Side-chain variants of an antibody Fv directed at ApaG

The site on protein ApaG from Nitrosomonas europaea posed a problem of mixed chemistry. Its strands and loops placed small nonpolar residues and exposed backbone among arginines and carboxylates, so a binder had to cover hydrophobic surface while accommodating both signs of charge. All structures and binding effects described here were computed, not measured, and remain predictions however plausible.

Target sequence: MENERKYSIKVEVRTIYLPDQSDPEAERYVFAYTITINNTGSVASQLVSRHWIITSGDGVTREVRGLGVVGEQPLLKPGETFEYTSGTAISSIAGSMKGSYQMVAEDGFHFSVEIPEFILSVPRVLH

Starting Fv: VH: QITLKESGPTLVKPTQTLTLTCTVSGFSRPIYEDHWIRQPPGKALEWLGVIWNNGGKLYNAAFMSRLTITKDNSKNQVVLTMNNMDPVDTATYYCAREVNFGNGLEYWGQGTLVTVSS VL: DIQMTQSPSSLSASVGDRVTITCKASQDLSRSLAWYQQKPGKAPKLLIYDADRRYTGVPDRFSGSGYGTDFTFTISSLQPEDIATYFCQQLYDDAFTFGQGTKLEIK

A model of the two together, with the target as the first chain:
Amino acid sequence: MENERKYSIKVEVRTIYLPDQSDPEAERYVFAYTITINNTGSVASQLVSRHWIITSGDGVTREVRGLGVVGEQPLLKPGETFEYTSGTAISSIAGSMKGSYQMVAEDGFHFSVEIPEFILSVPRVLH
Amino acid sequence: QITLKESGPTLVKPTQTLTLTCTVSGFSRPIYEDHWIRQPPGKALEWLGVIWNNGGKLYNAAFMSRLTITKDNSKNQVVLTMNNMDPVDTATYYCAREVNFGNGLEYWGQGTLVTVSS
Amino acid sequence: DIQMTQSPSSLSASVGDRVTITCKASQDLSRSLAWYQQKPGKAPKLLIYDADRRYTGVPDRFSGSGYGTDFTFTISSLQPEDIATYFCQQLYDDAFTFGQGTKLEIK
Repeated sequence: MENERKYSIKVEVRTIYLPDQSDPEAERYVFAYTITINNTGSVASQLVSRHWIITSGDGVTREVRGLGVVGEQPLLKPGETFEYTSGTAISSIAGSMKGSYQMVAEDGFHFSVEIPEFILSVPRVLH
Repeated sequence: QITLKESGPTLVKPTQTLTLTCTVSGFSRPIYEDHWIRQPPGKALEWLGVIWNNGGKLYNAAFMSRLTITKDNSKNQVVLTMNNMDPVDTATYYCAREVNFGNGLEYWGQGTLVTVSS
Repeated sequence: DIQMTQSPSSLSASVGDRVTITCKASQDLSRSLAWYQQKPGKAPKLLIYDADRRYTGVPDRFSGSGYGTDFTFTISSLQPEDIATYFCQQLYDDAFTFGQGTKLEIK
């Protein structure tokens, strides 16, 4: 049973490899990720900014920070969901992403939502 | 082959509104972002704004009061509108497409020179 | 806003020379920096992304390095066709700031 949570955001991630946007000869492997953001708390909260850490299978990391997501700063009322799709490229057939969203609740409280590491991998039978 | 081409007027008078169209042709792709960039003669590149495939937008703060970027996916077009043009806005205007967000602008149009003078 | 300072603003070198251009950011970019080549009258071309990755079809003589605030672009052996202006761009945040450019000429 969840305790009473005033500030609570649930994040779910789905990924897919995009062969038509990739170039394996150049070691460029492009993925789409679809993020579902649901306000499971009791106070409306606005997504202000994002921070991503992208790691390729060769260990190279890249960071991105920016306002909003896909040009939007959604305000989520309790129970509301926002979903978006974006993409990234990595230099090997496998890698990962993790990050956070910076949120501001309508009462002015600032909080961070962690996005747990998720895997990017090329399907092994892709032709 | 993705190809981008800017079209619109090459001469604009001060105070007029500039409208440029970027027509994208080639292989259709599900994830991309389209940018507008300009370059005054002999000067650095200036980023103007970006539009995502979902229609979300961001603009350079220095231009946002007079800048609009829109898209028409049925025509594969991205449109830049800039109000109240001034001679300092004379520049080559480029559209560019990024398909790997955050990695750089992979595809560029040839650019179009817009001269703003009386 | 993140400021990008390129050095030098112009450079003359001989064919076969090693050429180095630097880009300094006002904030930590991690690896989110790209390098472009712009030949006269042409649109820029992407050469390097993620600070040190060569884009498709870019010759091996072009390389990038750096992390955080200090980045370097190198041409290991200058060729006549490398006459161009070179720009860095930060892609860490959504301002997409370019450096002011480095004009490269052949002696």

Heavy- and light-chain residues carry the prefixes H: and L:, and unprefixed residues belong to the target. Numbering is sequential along each chain. Each variant was made from, and compared with, the best design so far, called the parent.

The first variant combined H:Arg29Pro in CDR-H1 with H:Asn100Ser in CDR-H3. The arginine had rested against Gln21, and the asparagine against Val30 and Ala89. Put simply, the pair was predicted to make the Fv hold the target far more tightly, and both changes were kept. The proline still met Gln21, the serine hydrogen-bonded to Arg28, and neighbouring contacts shifted, with H:Phe27 reaching Gln21 and H:Phe101 leaving Arg50 for Val30 and Gly87. A stiffer CDR-H1 or a better-seated CDR-H3 could have been responsible.

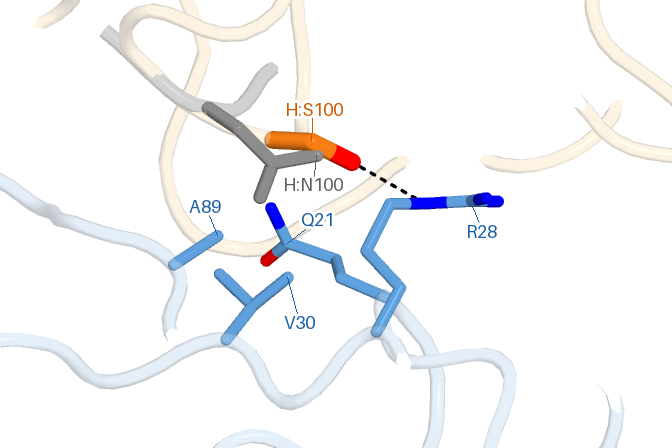
H:Asn100Ser with Gln21, Arg28, Val30 and Ala89, showing the old side chain in gray, the new one in orange and target residues in blue. Each close-up shows one of several predicted models, with close polar atoms joined by dashes; only those that persist from model to model count as bonds in the text.

L:Tyr92Phe removed the hydroxyl from a CDR-L3 residue that lay along Glu63, Val64 and Arg65, hydrogen-bonding to the last through both side chain and backbone. In the model, this variant looked neither better nor worse than the parent, which was retained. Phenylalanine preserved the packing and the backbone bond, suggesting that the hydroxyl added little.

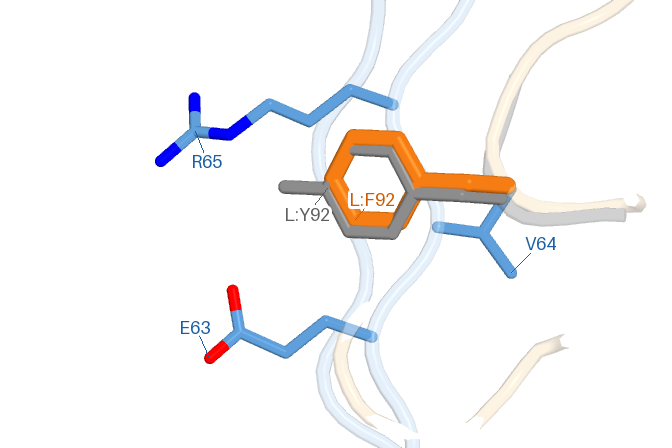
L:Tyr92Phe beside Glu63, Val64 and Arg65.

L:Arg53Thr shortened a CDR-L2 residue that formed a salt bridge with Glu27 and touched Ser91. The prediction was that this probably impaired binding, and it was dropped. Threonine found no stable partner, and L:Tyr55 lost its contact with Arg28. Arginine's reach and charge presumably suited this acidic patch.

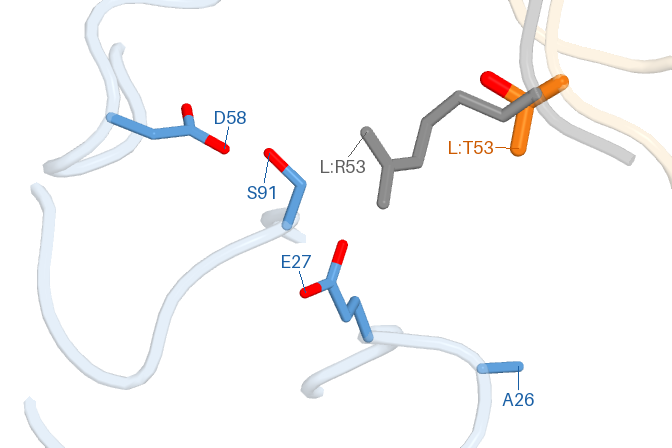
L:Arg53Thr with Ala26, Glu27, Asp58 and Ser91.

H:Gly102Ile added a branched side chain in CDR-H3, where glycine had only grazed Arg62. The variant was classed as enhancing predicted affinity and became the parent. Isoleucine lay against Arg28, plausibly covering the nonpolar stem of that side chain.

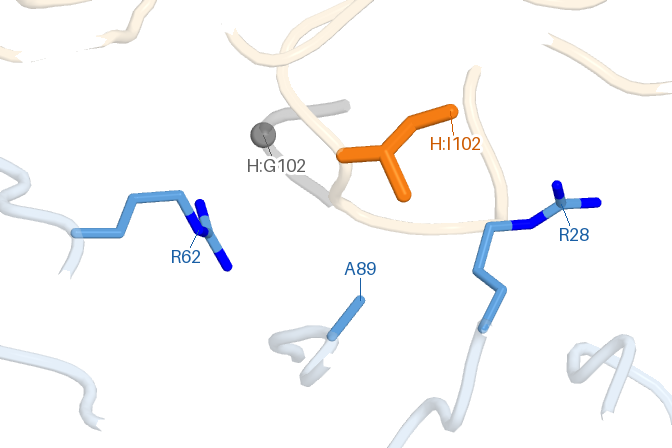
H:Gly102Ile with Arg28, Arg62 and Ala89.

H:Phe27Leu was paired with L:Arg53Trp. In this parent, the phenylalanine covered Asp20 and Gln21, while the arginine only brushed Glu27 and Ser91. The modelled Fv held the target far less tightly, and the pair was discarded. Tryptophan contacted Val60, Arg62 and Ser91, but leucine made no lasting contact, and the salt bridge from L:Asp94 to Arg50 disappeared. Lost CDR-H1 packing, lost charge or both may have outweighed the new contacts.

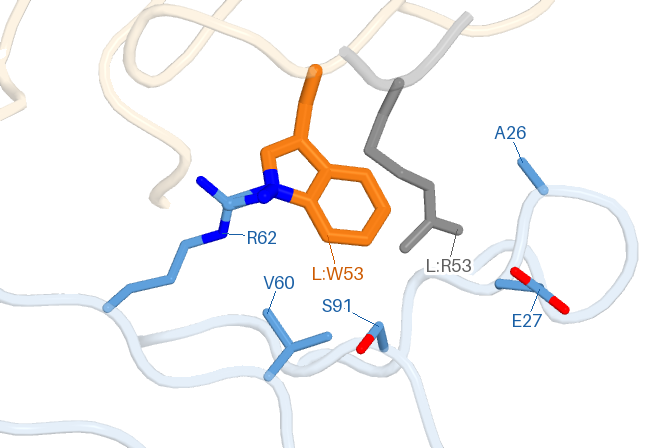
L:Arg53Trp with Glu27, Val60, Arg62 and Ser91.

H:Trp52Asn and H:Asn103Gly replaced a CDR-H2 ring lying on Val70 and Gly71 and a CDR-H3 residue at the fringe of Arg62. This variant looked like a worse binder in the prediction, so the parent stood. H:Asn52 scarcely reached Val70, H:Gly103 had no steady partner, and H:Asn54 lost its packing against Val70. The missing indole was a likely cause, since a flat ring can lie close over glycine.

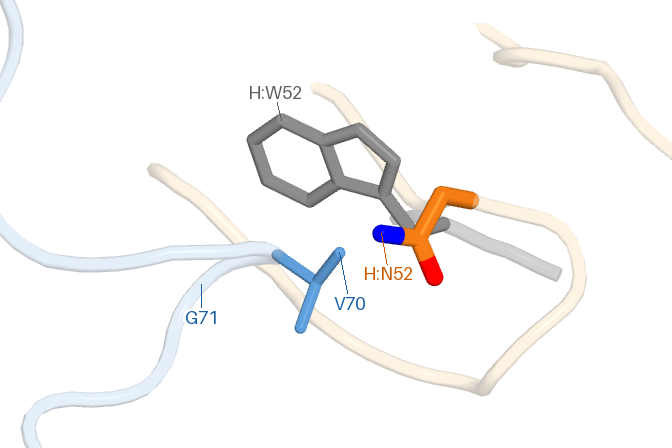
H:Trp52Asn beside Val70 and Gly71.

H:Trp52Asn was next combined with H:Asn54Gln and L:Tyr92Phe. Both original heavy-chain residues had touched Val70, and the tyrosine had hydrogen-bonded to Arg65. As computed, the three changes probably impaired binding, and none was kept. Glutamine bonded to the Thr85 backbone and phenylalanine stayed against Arg65, but H:Asn52 again only skimmed Val70. Two such results implicated the tryptophan, although it was never changed alone.

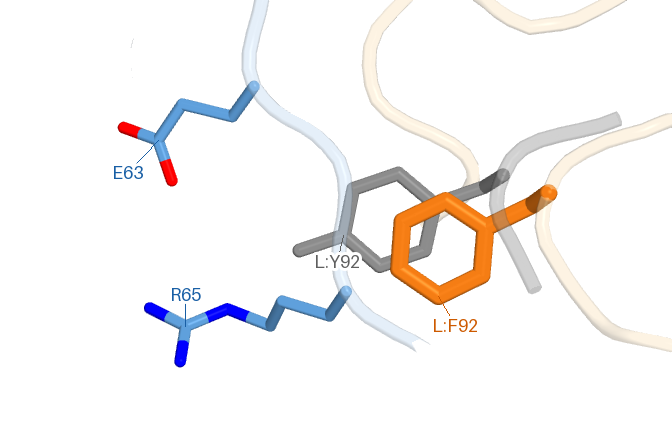
L:Tyr92Phe with Glu63 and Arg65.

H:Phe27His altered the ring over Asp20 and Gln21, while L:Arg31Thr replaced a CDR-L1 arginine that touched Val60 and bonded to the Thr61 backbone. The pair was classed as neutral for predicted affinity and was not adopted. Histidine made only glancing contact with Asp20, as did threonine with Thr61 and Arg62. The original contacts appeared dispensable, unless the two changes offset each other.

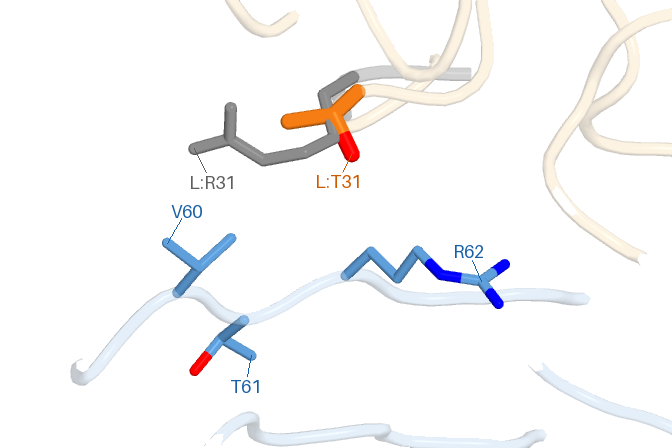
L:Arg31Thr with Val60, Thr61 and Arg62.

H:Pro29Ser and H:Ile31Gln both fell in CDR-H1. Proline had touched Gln21, and isoleucine had sat against Leu18 and Ala32, its backbone bonded to Gln21. In short, the predicted grip on the target was far weaker, and the parent remained. Serine hydrogen-bonded to Gln21, but glutamine lay against Thr85, away from the nonpolar patch, and H:Phe27 lost Asp20 and Gln21. New polar contacts apparently could not replace the hydrophobic fit, the proline's rigidity or both.

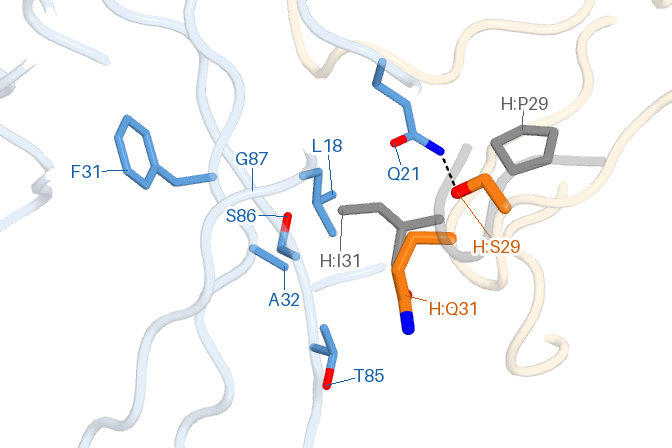
H:Ile31Gln and H:Pro29Ser with Leu18, Gln21, Ala32 and Thr85.

H:Gly56Trp, H:Phe101Gln and L:Ser30Leu were made together. The glycine had lightly contacted Val70, Gly71 and Glu72, the phenylalanine had lain on Gly87 and Thr88, and the serine had grazed Glu63. The variant looked like a far worse binder by computation and was set aside. It could not be placed reliably on the target, so contacts offered no explanation. Crowding by the tryptophan and loss of the phenyl ring were both possibilities.

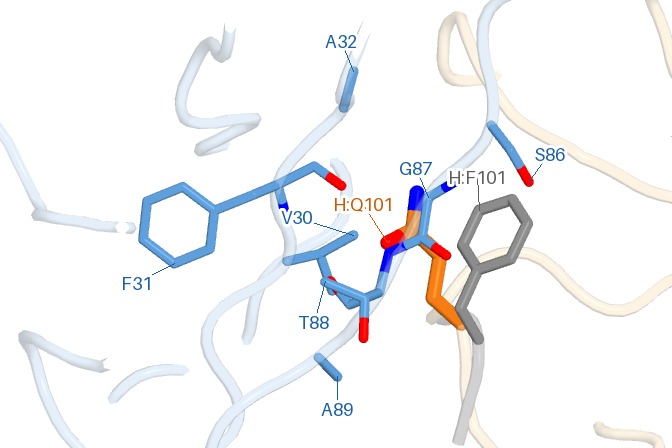
H:Phe101Gln, with the variant overlaid on the parent's pose, near Val30, Ala32, Gly87 and Thr88.

L:Arg31Val changed only the arginine that engaged Val60 and the Thr61 backbone. It probably made no difference to modelled binding, and the parent was retained. Valine leaned on Arg62 instead. Together with the threonine result, this suggested that the position needed neither length nor charge.

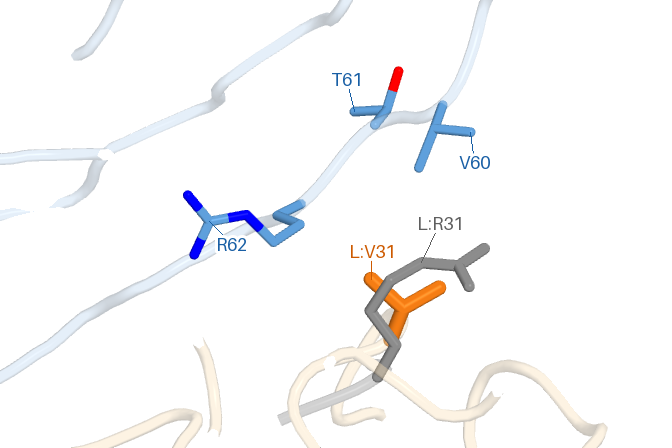
L:Arg31Val with Val60, Thr61 and Arg62.

H:Asn53His replaced a CDR-H2 residue that had no consistent target contact. The computed classification was affinity-enhancing, and the change was carried forward. Histidine hydrogen-bonded to the Thr85 backbone, and H:Asn54 gained a bond to the Val70 backbone. The imidazole may have spanned a gap that the shorter amide could not.

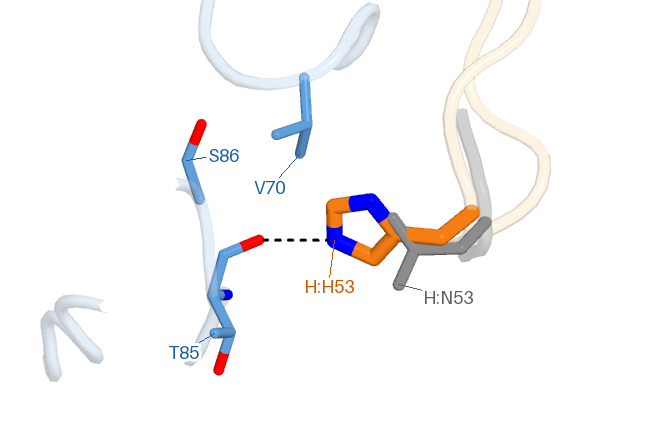
H:Asn53His with Val70, Thr85 and Ser86.

L:Leu29Ile, L:Ser30Arg and L:Leu91Gly replaced two leucines without steady target contacts and a serine that skirted Thr61, Arg62 and Glu63. Put simply, the set was expected to tighten binding, and all three were kept. Arginine packed against Glu63 and formed a salt bridge with it, while the other two positions stayed uninvolved. L:Tyr92 and L:Asp94 each lost a hydrogen bond. The new charge pair was a plausible contributor, but effects of the other changes on loop shape could not be excluded.

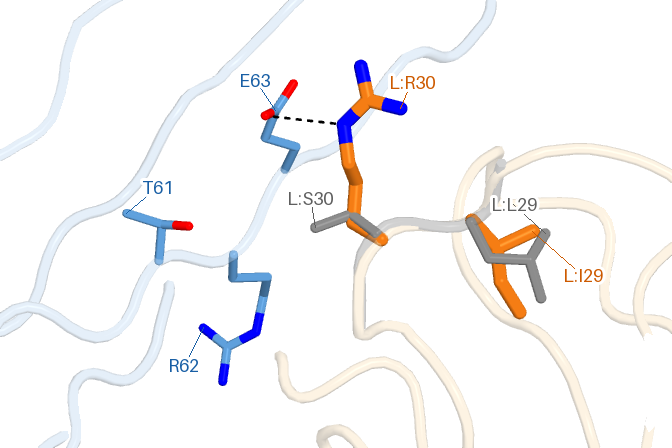
L:Ser30Arg and L:Leu29Ile with Thr61, Arg62 and Glu63.

L:Tyr92Lys exchanged the ring along Glu63, Val64 and Arg65 for a flexible cation. The variant looked about equal to the parent in predicted binding and was not adopted. Lysine hardly reached Arg65 and L:Ser32 lost its bond to the Glu63 backbone, but hydrogen bonds appeared from H:Asn54 to Glu72 and from the H:Phe101 backbone to Arg62. These may have compensated, or the ring may have mattered little.

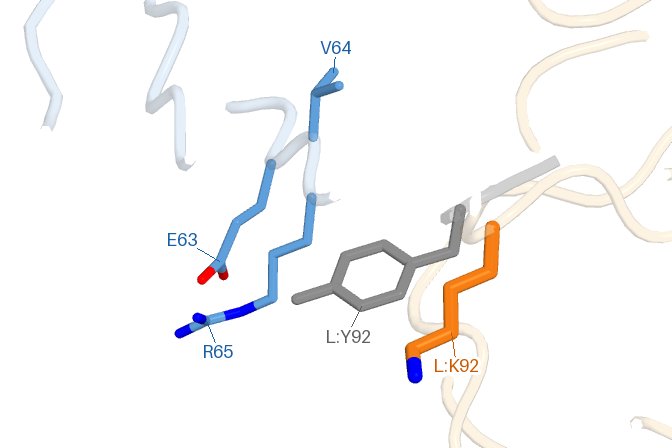
L:Tyr92Lys beside Glu63, Val64 and Arg65.

The best design overall carried H:Arg29Pro, H:Asn53His, H:Asn100Ser, H:Gly102Ile, L:Leu29Ile, L:Ser30Arg and L:Leu91Gly. It was predicted to bind far better than the starting Fv, and its interface was modelled with confidence.

Final Fv: VH: QITLKESGPTLVKPTQTLTLTCTVSGFSPPIYEDHWIRQPPGKALEWLGVIWHNGGKLYNAAFMSRLTITKDNSKNQVVLTMNNMDPVDTATYYCAREVSFINGLEYWGQGTLVTVSS VL: DIQMTQSPSSLSASVGDRVTITCKASQDIRRSLAWYQQKPGKAPKLLIYDADRRYTGVPDRFSGSGYGTDFTFTISSLQPEDIATYFCQQGYDDAFTFGQGTKLEIK

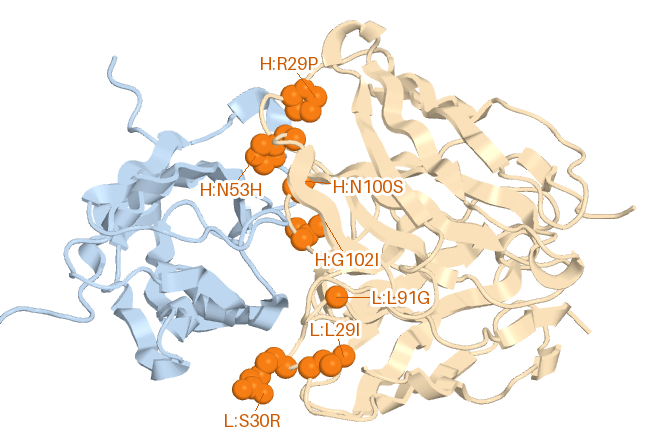
The final complex, with ApaG in pale blue, the Fv in pale orange and side chains that differ from the start as orange spheres.

The predictions favored nonpolar packing from the heavy chain and charge pairing from the light chain. Single changes supported a hydrophobic H:Ile102 against Arg28, a hydrogen-bonding H:His53 at the Thr85 backbone, and a long, cationic L:Arg53 near Glu27 and Asp58. Combined changes pointed less directly to aromatic H:Trp52 and H:Phe101 over Gly71 and Gly87, aliphatic H:Ile31 on Leu18 and Ala32, rigid H:Pro29, small polar H:Ser100, and L:Arg30 opposite Glu63. L:Arg31 and L:Tyr92 tolerated substitution despite their contacts. The predictions disfavored replacing L:Arg53 with uncharged residues, and trading H:Ile31, H:Trp52 or H:Phe101 for polar amides, even where new hydrogen bonds formed nearby.